# Nanobody variants against a Bacillaceae GAF domain-containing protein

A loop glutamate, gripped through both its side chain and its backbone by the nanobody's CDR2, was the most distinctive residue of this site on a GAF domain-containing protein from Bacillaceae. Every complex described here was modelled, and every binding outcome was predicted from those models rather than measured.

Target sequence: MYSMDMDNLYNQTYMKQACEQLQETIECDFVGLAFQESKGPNIGWKFASGNSNDKYERITLRYGKGIAGRVLSTGRPMEIKYFPQNILGKALEYPILLAEKLIYAYALPILINGIPKGVLLVGFRSETCISDDEKKLVEKAANDLIKFLTMEKL

Starting nanobody (VHH): EVKLVESGGGLVQPGGSLRLSCAASGGGYILRRAGWYRQTPGKQRDLVADISKDGKTNYGDSVKGRFTISRDNTKNTVYLQMNSLKPEDTAVYYCARALSGLSGLREQDYDYWGQGTQVTVSS

Predicted starting complex, target first:
């Protein structure tokens, strides 16, 4: 298999470092980065920081399902303040929050040429609130990833 | 509602030590950034020390090397160990807690404040 992953080690390193830097900056418990897969309708978590184990790698969601699927379908941020309370659908539809035992999650779309293709999530394993300034830092991280991904393809 | 309870103030001779405690209750969530401020009559509050959720610390210049801030997240409590106390350390000491975890918070960025505890260092 002639894999672009081997040819894109710097891209994988950049993505992982972006997750780690964001986690350090806001001191959250988890950062995850999900993308819509090129084959079929599936969405997978590709990078993480602060994960308890590697289960995030095996989570597969469809468009419109879970936090990642809903953020991709709406193109808008999603915030869950006290999982599993006050969520759309059932808790089992949110496997990343179950797998990482997240109570709070804030997720943003990664827009490539105006189209949502990925999701950046920050999470806490305890009840918490993040400030508007912290949300702006998450937004900046998402924007930096967009710029990187756009430059990579040019 | 979040309530902050300070303890440990009092009267001490120069060169002595005190340990302040600030316990938070209510709210149900961990307050991520905590700080100690102090105020003398007629003056604005001055930052003494602050600490992040993960233990990163910052100190005012006049107390660096003499004071140590620490926290116990399981008890939702923050401590200020004050060593080598000087008469100029005499003030009311206030515990402050913030929902924000960012560094560089100003006084107005703190969401909850204790009632204050008097520290007096008499020569």
């Amino acid at each position: 298999m002639y894999s672009m992953d081997m040819d894109n080690l710097y891209n994988q390193t950049y993505m992982k470092q972006a997750c780690e830097q964001l986690q350090e900056t806001i001191e959250c418990d988890f950062v995850g980065l999900a993308f819509q897969e090129s084959k079929g309708p599936n969405i997978g978590w590709k990078f993480a920081s602060g994960n308890s184990n590697d289960k995030y790698e095996r989570i597969t969601l469809r468009y419109g399902k879970g936090i990642a699927g809903r953020v991709l379908s709406t193109g808008r941020p999603m915030e869950i303040k006290y999982f599993p309370q006050n969520i759309l659908g059932k808790a089992l539809e949110y496997p990343i929050l179950l797998a990482e035992k997240l109570i709070y999650a804030y997720a943003l779309p990664i827009l490539i040429n105006g189209i949502p293709k990925g999701v950046l999530l920050v999470g806490f394993r305890s009840e918490t609130c993040i400030s508007d300034d912290e949300k702006k830092l998450v937004e900046k991280a998402a924007n930096d990833l967009i710029k990187f991904l756009t430059m990579e393809k040019l | 509602e979040v309530k902050l309870v300070e303890s440990g103030g009092g009267l001490v001779q120069p060169g002595g030590s005190l340990r302040l405690s600030c316990a938070a209750s209510g709210g149900g969530y961990i307050l991520r950034r905590a700080g100690w401020y102090r105020q003398t009559p007629g003056k604005q509050r001055d930052l003494v020390a602050d600490i992040s959720k993960d233990g990163k610390t910052n100190y005012g210049d006049s107390v660096k090397g003499r004071f140590t801030i620490s926290r116990d997240n399981t008890k939702n409590t923050v401590y200020l160990q004050m060593n080598s106390l000087k008469p100029e350390d005499t003030a009311v000491y206030y515990c402050a807690r913030a929902l924000s975890g960012l560094s560089g918070l100003r006084e107005q960025d703190y969401d909850y404040w204790g009632q204050g505890t008097q520290v007096t260092v008499s020569s």

Residues are numbered sequentially along each chain, not by an antibody scheme. The glutamate was target E27, flanked by the acidic E24 and D29, and this patch met binder S52, K53, D54 and K56. CDR1 and CDR3 lay mainly along a second stretch of the target, from F124 to L137. Each variant was made from the best design so far, called the parent, and compared with it.

## G101M

Binder G101, in CDR3, hydrogen-bonded through its backbone to target E134. Replacing it with methionine was predicted to weaken binding greatly. The variant could not be placed reliably on the target, perhaps because such a close backbone approach left no room for a side chain, or because the loop needed glycine's flexibility.

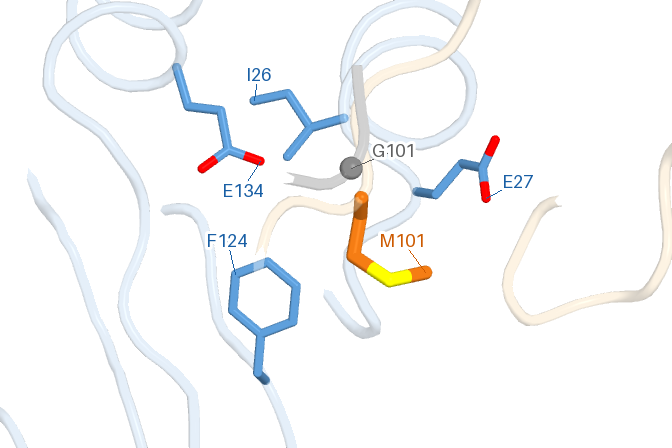
G101M is shown near target I26, E27, F124 and E134, with the old side chain in gray, the new one in orange and target residues in blue. Each close-up shows one of several predicted models, with close polar atoms joined by dashes; the text counts only contacts that most of the models share.

## K56Y

Tyrosine replaced the CDR2 lysine that formed salt bridges with target E24 and E27. Computed binding went down. No dependable model of the complex emerged, but a neutral ring cannot form salt bridges, which was the likely cost.

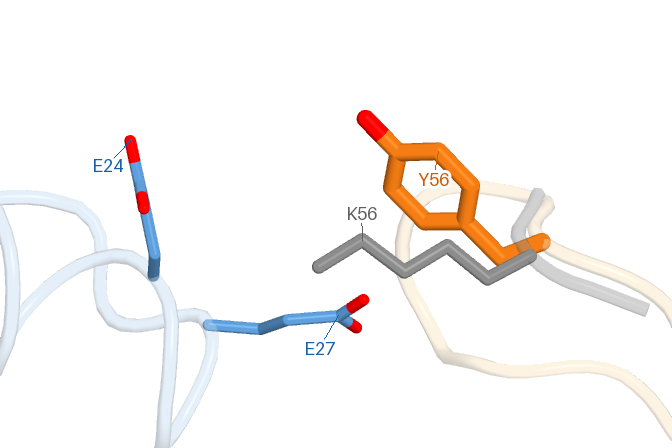
K56Y is shown beside target E24 and E27.

## K53R

Binder K53, in CDR2, made a backbone hydrogen bond to target E27 and a salt bridge with D29. With arginine there, predicted affinity increased, and this variant became the parent.

R53 kept both interactions, added a hydrogen bond to the backbone of target E27 and rested against F124. Binder Y29 also moved from target E127 to T128 and C129. Arginine's broad guanidinium group probably helped by reaching a carboxylate and a backbone carbonyl at once.

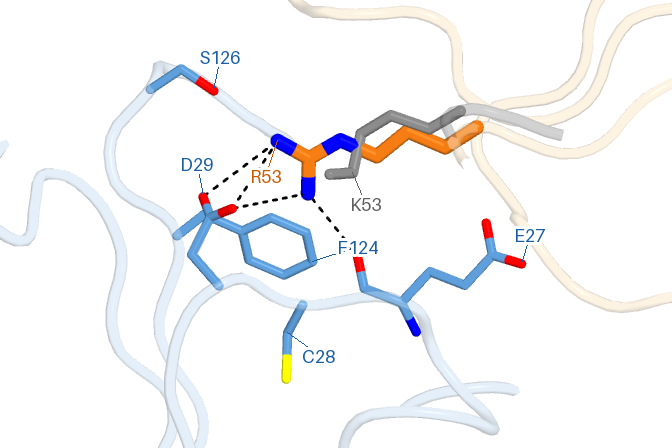
K53R is shown among target E27, C28, D29, F124 and S126.

## D54F/S100Y

In CDR2, D54 made a backbone hydrogen bond to target E27 and lay against it, bringing like charges together. In CDR3, S100 only grazed target S131 and E134. The predicted effect of making both aromatic was positive, and both edits were carried forward with K53R.

F54 kept the hydrogen bond and packing without the negative charge, while Y100 spread over target C129, I130 and S131. Among other adjustments, binder R32 gained a hydrogen bond to target T128, binder R53 shifted its packing from target F124 to E27, and binder K56 lost its salt bridge to E27. Relief of repulsion and added CDR3 packing were both plausible causes, but neither edit was made alone.

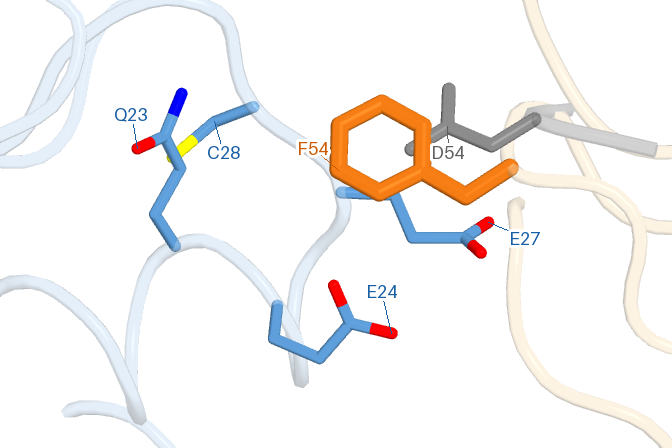
D54F is shown with target Q23, E24, E27 and C28.

## F54R

Arginine took the place of binder F54, which lay against target E27 and bonded to it through the backbone. The variant was expected to be a much weaker binder. Its position on the target was uncertain, leaving no contacts to interpret. A positive charge was apparently no substitute for the ring, even beside acidic residues.

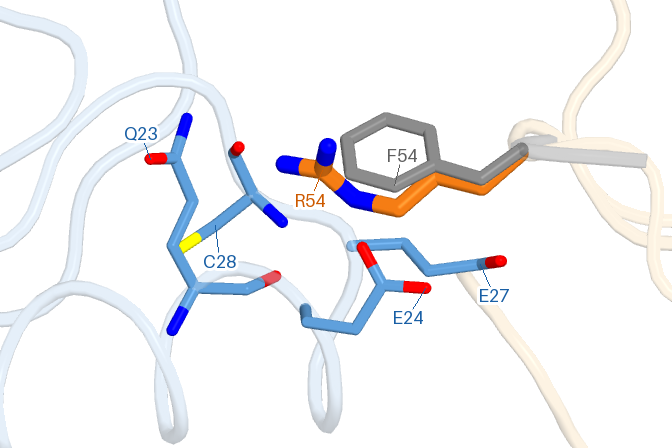
F54R is shown with the variant laid onto the parent's pose, near target Q23, E24, E27 and C28.

## F54I

The same phenylalanine over target E27 was changed to isoleucine. Computed binding went down sharply. I54 still touched E27 but lost the backbone hydrogen bond, and binder R53 no longer packed against that glutamate. Hydrophobicity alone seemed insufficient, and a β-branched side chain may have fitted this turn less well than a flat ring.

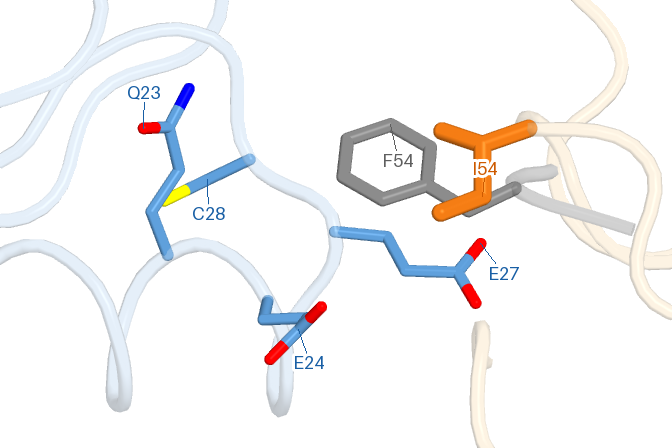
F54I is shown alongside target Q23, E24, E27 and C28.

## R32I

Binder R32, in CDR1, leaned on target F124, hydrogen-bonded to T128 and the C129 backbone, and formed a salt bridge with E134. Isoleucine here was predicted to weaken binding severely. No trustworthy arrangement of the complex was found. A short, nonpolar side chain presumably could neither span these partners nor replace the polar bonds.

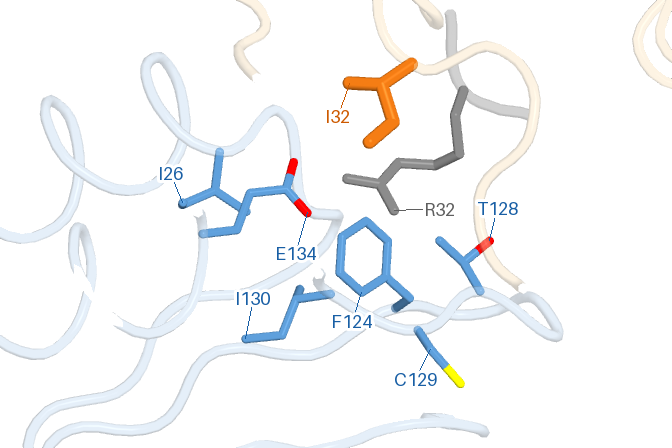
R32I is shown among target I26, F124, T128, C129, I130 and E134.

## Y100R

This edit put arginine in place of the CDR3 tyrosine covering target C129, I130 and S131. Predicted affinity decreased greatly.

R100 lay against target S131 and E134, leaving C129 and I130. Binder R33 gained a salt bridge with target E27, but binder S52 and F54 lost their hydrogen bonds to it, and binder R32 lost its bond to target T128. The tyrosine may therefore have helped to seat the other loops as well as its own.

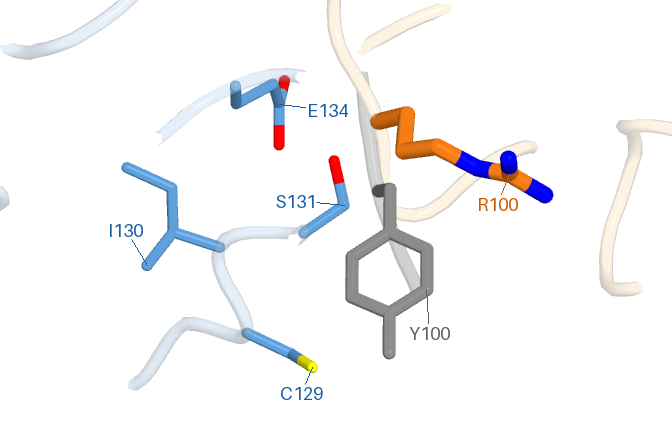
Y100R is shown with target C129, I130, S131 and E134.

## F54K/L99V

Lysine replaced binder F54 at target E27, and valine replaced L99, a CDR3 residue in faint contact with target T128 and C129. The predicted effect was strongly negative.

K54 retained the packing and backbone hydrogen bond at target E27, V99 brushed C129, and binder R32 lost its hydrogen bond to target T128. These modest changes did not explain so large a drop, and this variant alone could not separate the edits.

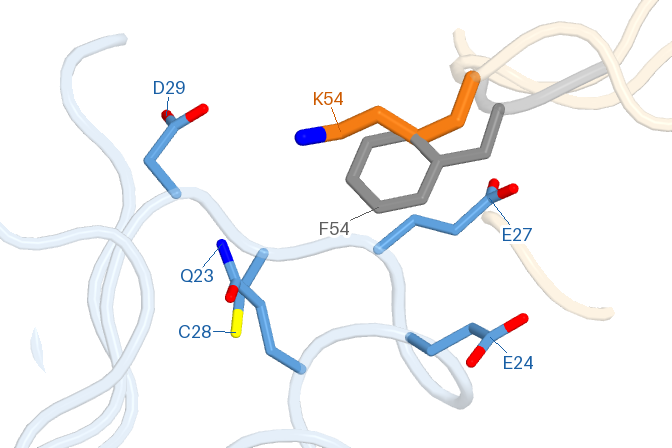
F54K is shown near target Q23, E24, E27, C28 and D29.

## L99K/L102F

Both edits fell in CDR3, where L99 skimmed target T128 and C129 and L102 sat against D133, E134 and L137. Computed binding went down steeply.

The nanobody shifted, taking F102 to target T25 and K99 to the edge of D133 and E134. New contacts formed, including a backbone bond between binder G101 and target T25, but binder S52 and F54 lost their hydrogen bonds to target E27. Either the bulkier ring or the added charge could have displaced the loop.

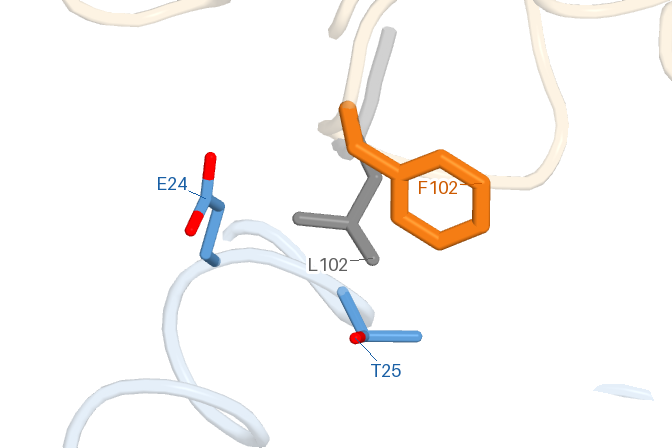
L102F is shown near target E24 and T25, with the parent laid onto the new pose.

## F54N

Binder F54, with its packing and backbone hydrogen bond at target E27, was exchanged for asparagine. This was predicted to weaken binding. N54 stayed against E27 but lost the hydrogen bond. The penalty was smaller than with isoleucine or arginine, suggesting that a small neutral amide was easier to accommodate, though it lacked the ring's broad surface.

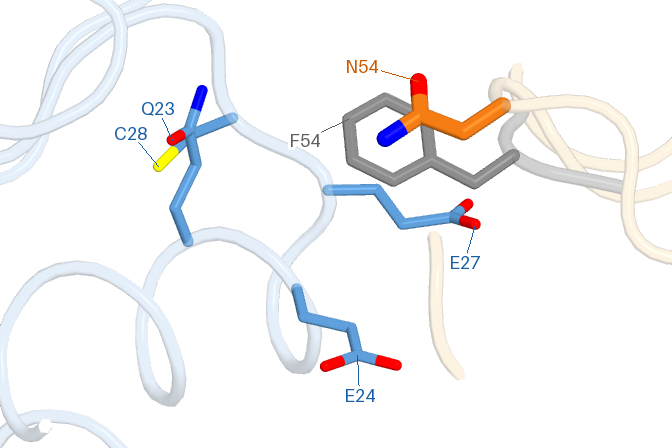
F54N is shown beside target Q23, E24, E27 and C28.

## R53N

Binder R53 held target E27 through packing and hydrogen bonds and paired with D29. With asparagine in its place, the nanobody was expected to be a far weaker binder.

N53 kept only its own backbone's hydrogen bond to E27. A new hydrogen bond from binder Y29 to target E127 and a restored salt bridge from binder K56 to target E27 did not compensate. Together with K53R, this suggested that the position needed both length and positive charge.

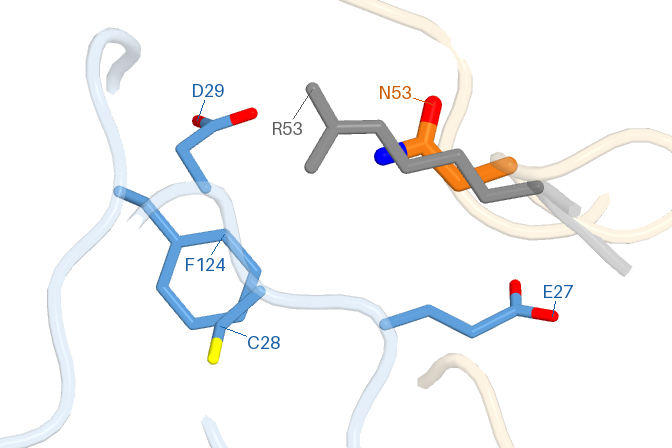
R53N is shown with target E27, C28, D29 and F124.

## F54K

Lysine again replaced the binder ring lying on target E27, this time with binder L99 unchanged. Predicted affinity decreased sharply.

K54 touched E27 without the backbone hydrogen bond, and binder R32, R53 and Y100 lost contacts with target T128, E27 and C129, respectively. The lysine was thus enough for a large predicted loss without L99V, possibly because a flexible, charged chain supported the surrounding interface poorly.

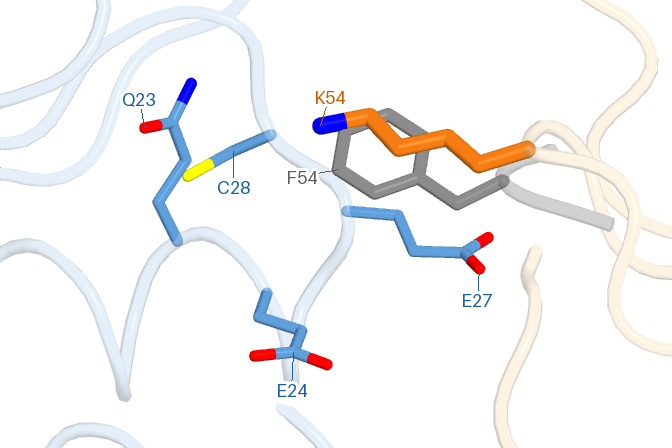
F54K is shown next to target Q23, E24, E27 and C28.

## F54R/K56N

In the parent, binder F54 lay on target E27, while binder K56 engaged target E24 through packing, a salt bridge and a hydrogen bond to its backbone. Changing them to arginine and asparagine had a large negative predicted effect. The model gave no reliable placement. F54R had behaved the same way alone, so the contribution of K56N remained unknown.

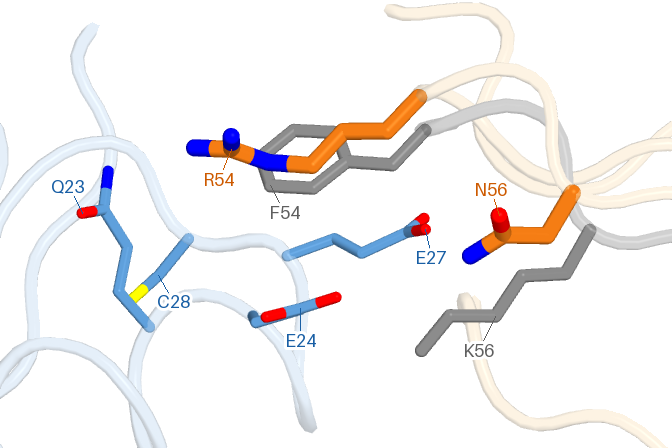
F54R/K56N is shown with target Q23, E24, E27 and C28.

## Y100A

Alanine removed the binder ring that stretched across target C129, I130 and S131. Computed binding went down by a wide margin.

The nanobody moved, and A100 met target E134 instead. As with Y100R, binder R33 engaged target E27 while binder S52, F54 and R32 lost hydrogen bonds. Similar losses from such different replacements pointed to the missing tyrosine as the likely cause.

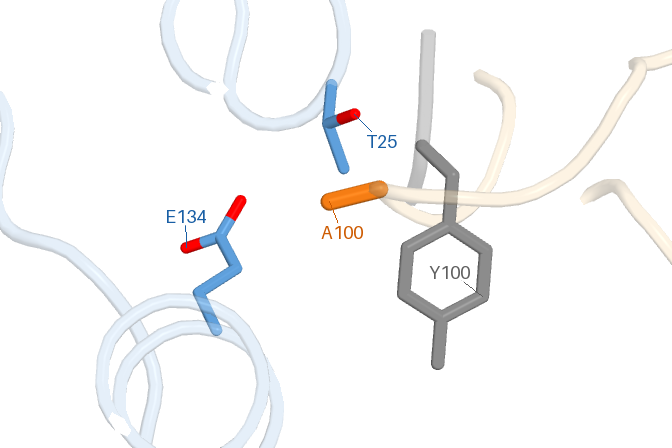
Y100A is shown near target T25 and E134, with the parent laid onto the new pose.

## S52D

Binder S52, in CDR2, hydrogen-bonded to target E27. Aspartate here was predicted to weaken binding greatly. The complex could not be modelled with confidence. The edit probably replaced a hydrogen-bond donor with a carboxylate that repelled the glutamate.

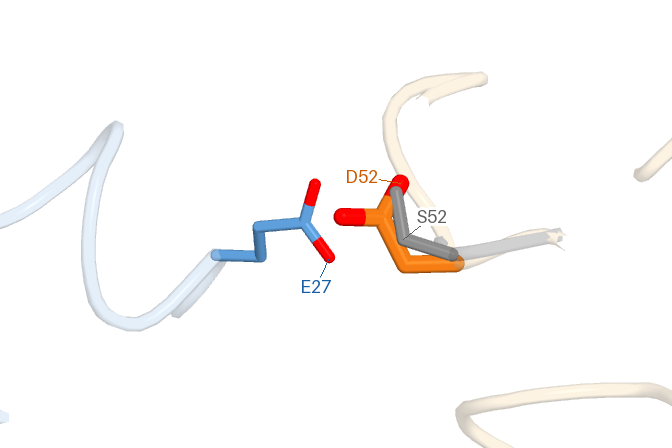
S52D is shown beside target E27, with the variant laid onto the parent's pose.

## G28T

Threonine replaced G28, a CDR1 residue with no consistent target contact. Predicted affinity increased, and the variant became the parent.

T28 hydrogen-bonded to target E127. Binder Y29 also gained a hydrogen bond to E127 and contact with target T128, while binder L99 settled against target C129. The new hydroxyl likely contributed directly, and replacing a flexible glycine may have steadied the loop.

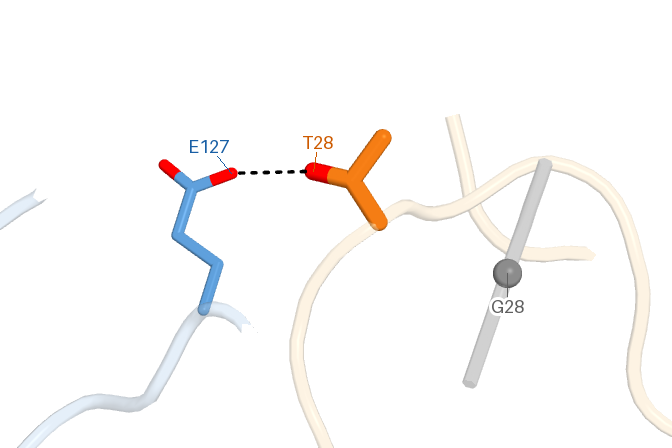
G28T is shown beside target E127, with the parent laid onto the new pose.

## R32K

In this parent, binder R32 hydrogen-bonded to the backbones of target I26 and C129, touched F124 and paired with E134. Lysine left computed binding about the same, and the edit was not carried forward.

K32 kept the contacts with target F124, C129 and E134 and bonded to T128 instead of I26. Binder Y29 lost its hydrogen bond to target E127, and binder L102 its contact with target L137. Set beside R32I, this suggested that reach and positive charge mattered more than the guanidinium group itself.

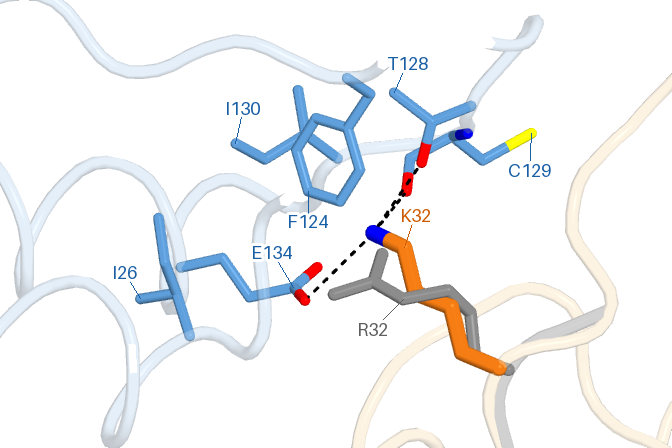
R32K is shown among target I26, F124, T128, C129, I130 and E134.

## G28T/K53R/D54F/S100Y

The best design overall carried G28T/K53R/D54F/S100Y. It was expected to be a much stronger binder than the start, and its interface was modelled with confidence.

Final sequence: EVKLVESGGGLVQPGGSLRLSCAASGGTYILRRAGWYRQTPGKQRDLVADISRFGKTNYGDSVKGRFTISRDNTKNTVYLQMNSLKPEDTAVYYCARALYGLSGLREQDYDYWGQGTQVTVSS

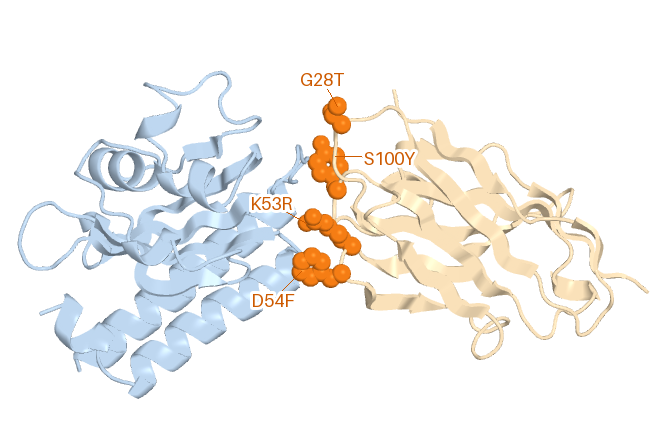
The whole final complex is shown with the target in pale blue, the binder in pale orange and the side chains that differ from the start as orange spheres.

## What the predictions favored

Around target E24, E27 and D29, the predictions favored a small hydrogen-bond donor at binder position 52, arginine at 53 and lysine over tyrosine at 56. Charge matching was an incomplete guide: at 54, phenylalanine outperformed asparagine and, by a wider margin, isoleucine, lysine and arginine.

Along target F124 to L137, they favored threonine at binder position 28 to reach target E127, a long cation at 32 to pair with target E134, and tyrosine at 100 to cover target C129 through S131. Glycine was preferred to methionine at binder position 101. Binder L99 and L102 were retained, though both were changed only in paired edits.

The changes to avoid in the binder, by these predictions, were an acid at 52, a cation at 54, a short neutral side chain at 32 or 53, bulk at 101, and loss of the aromatic ring at 54 or 100.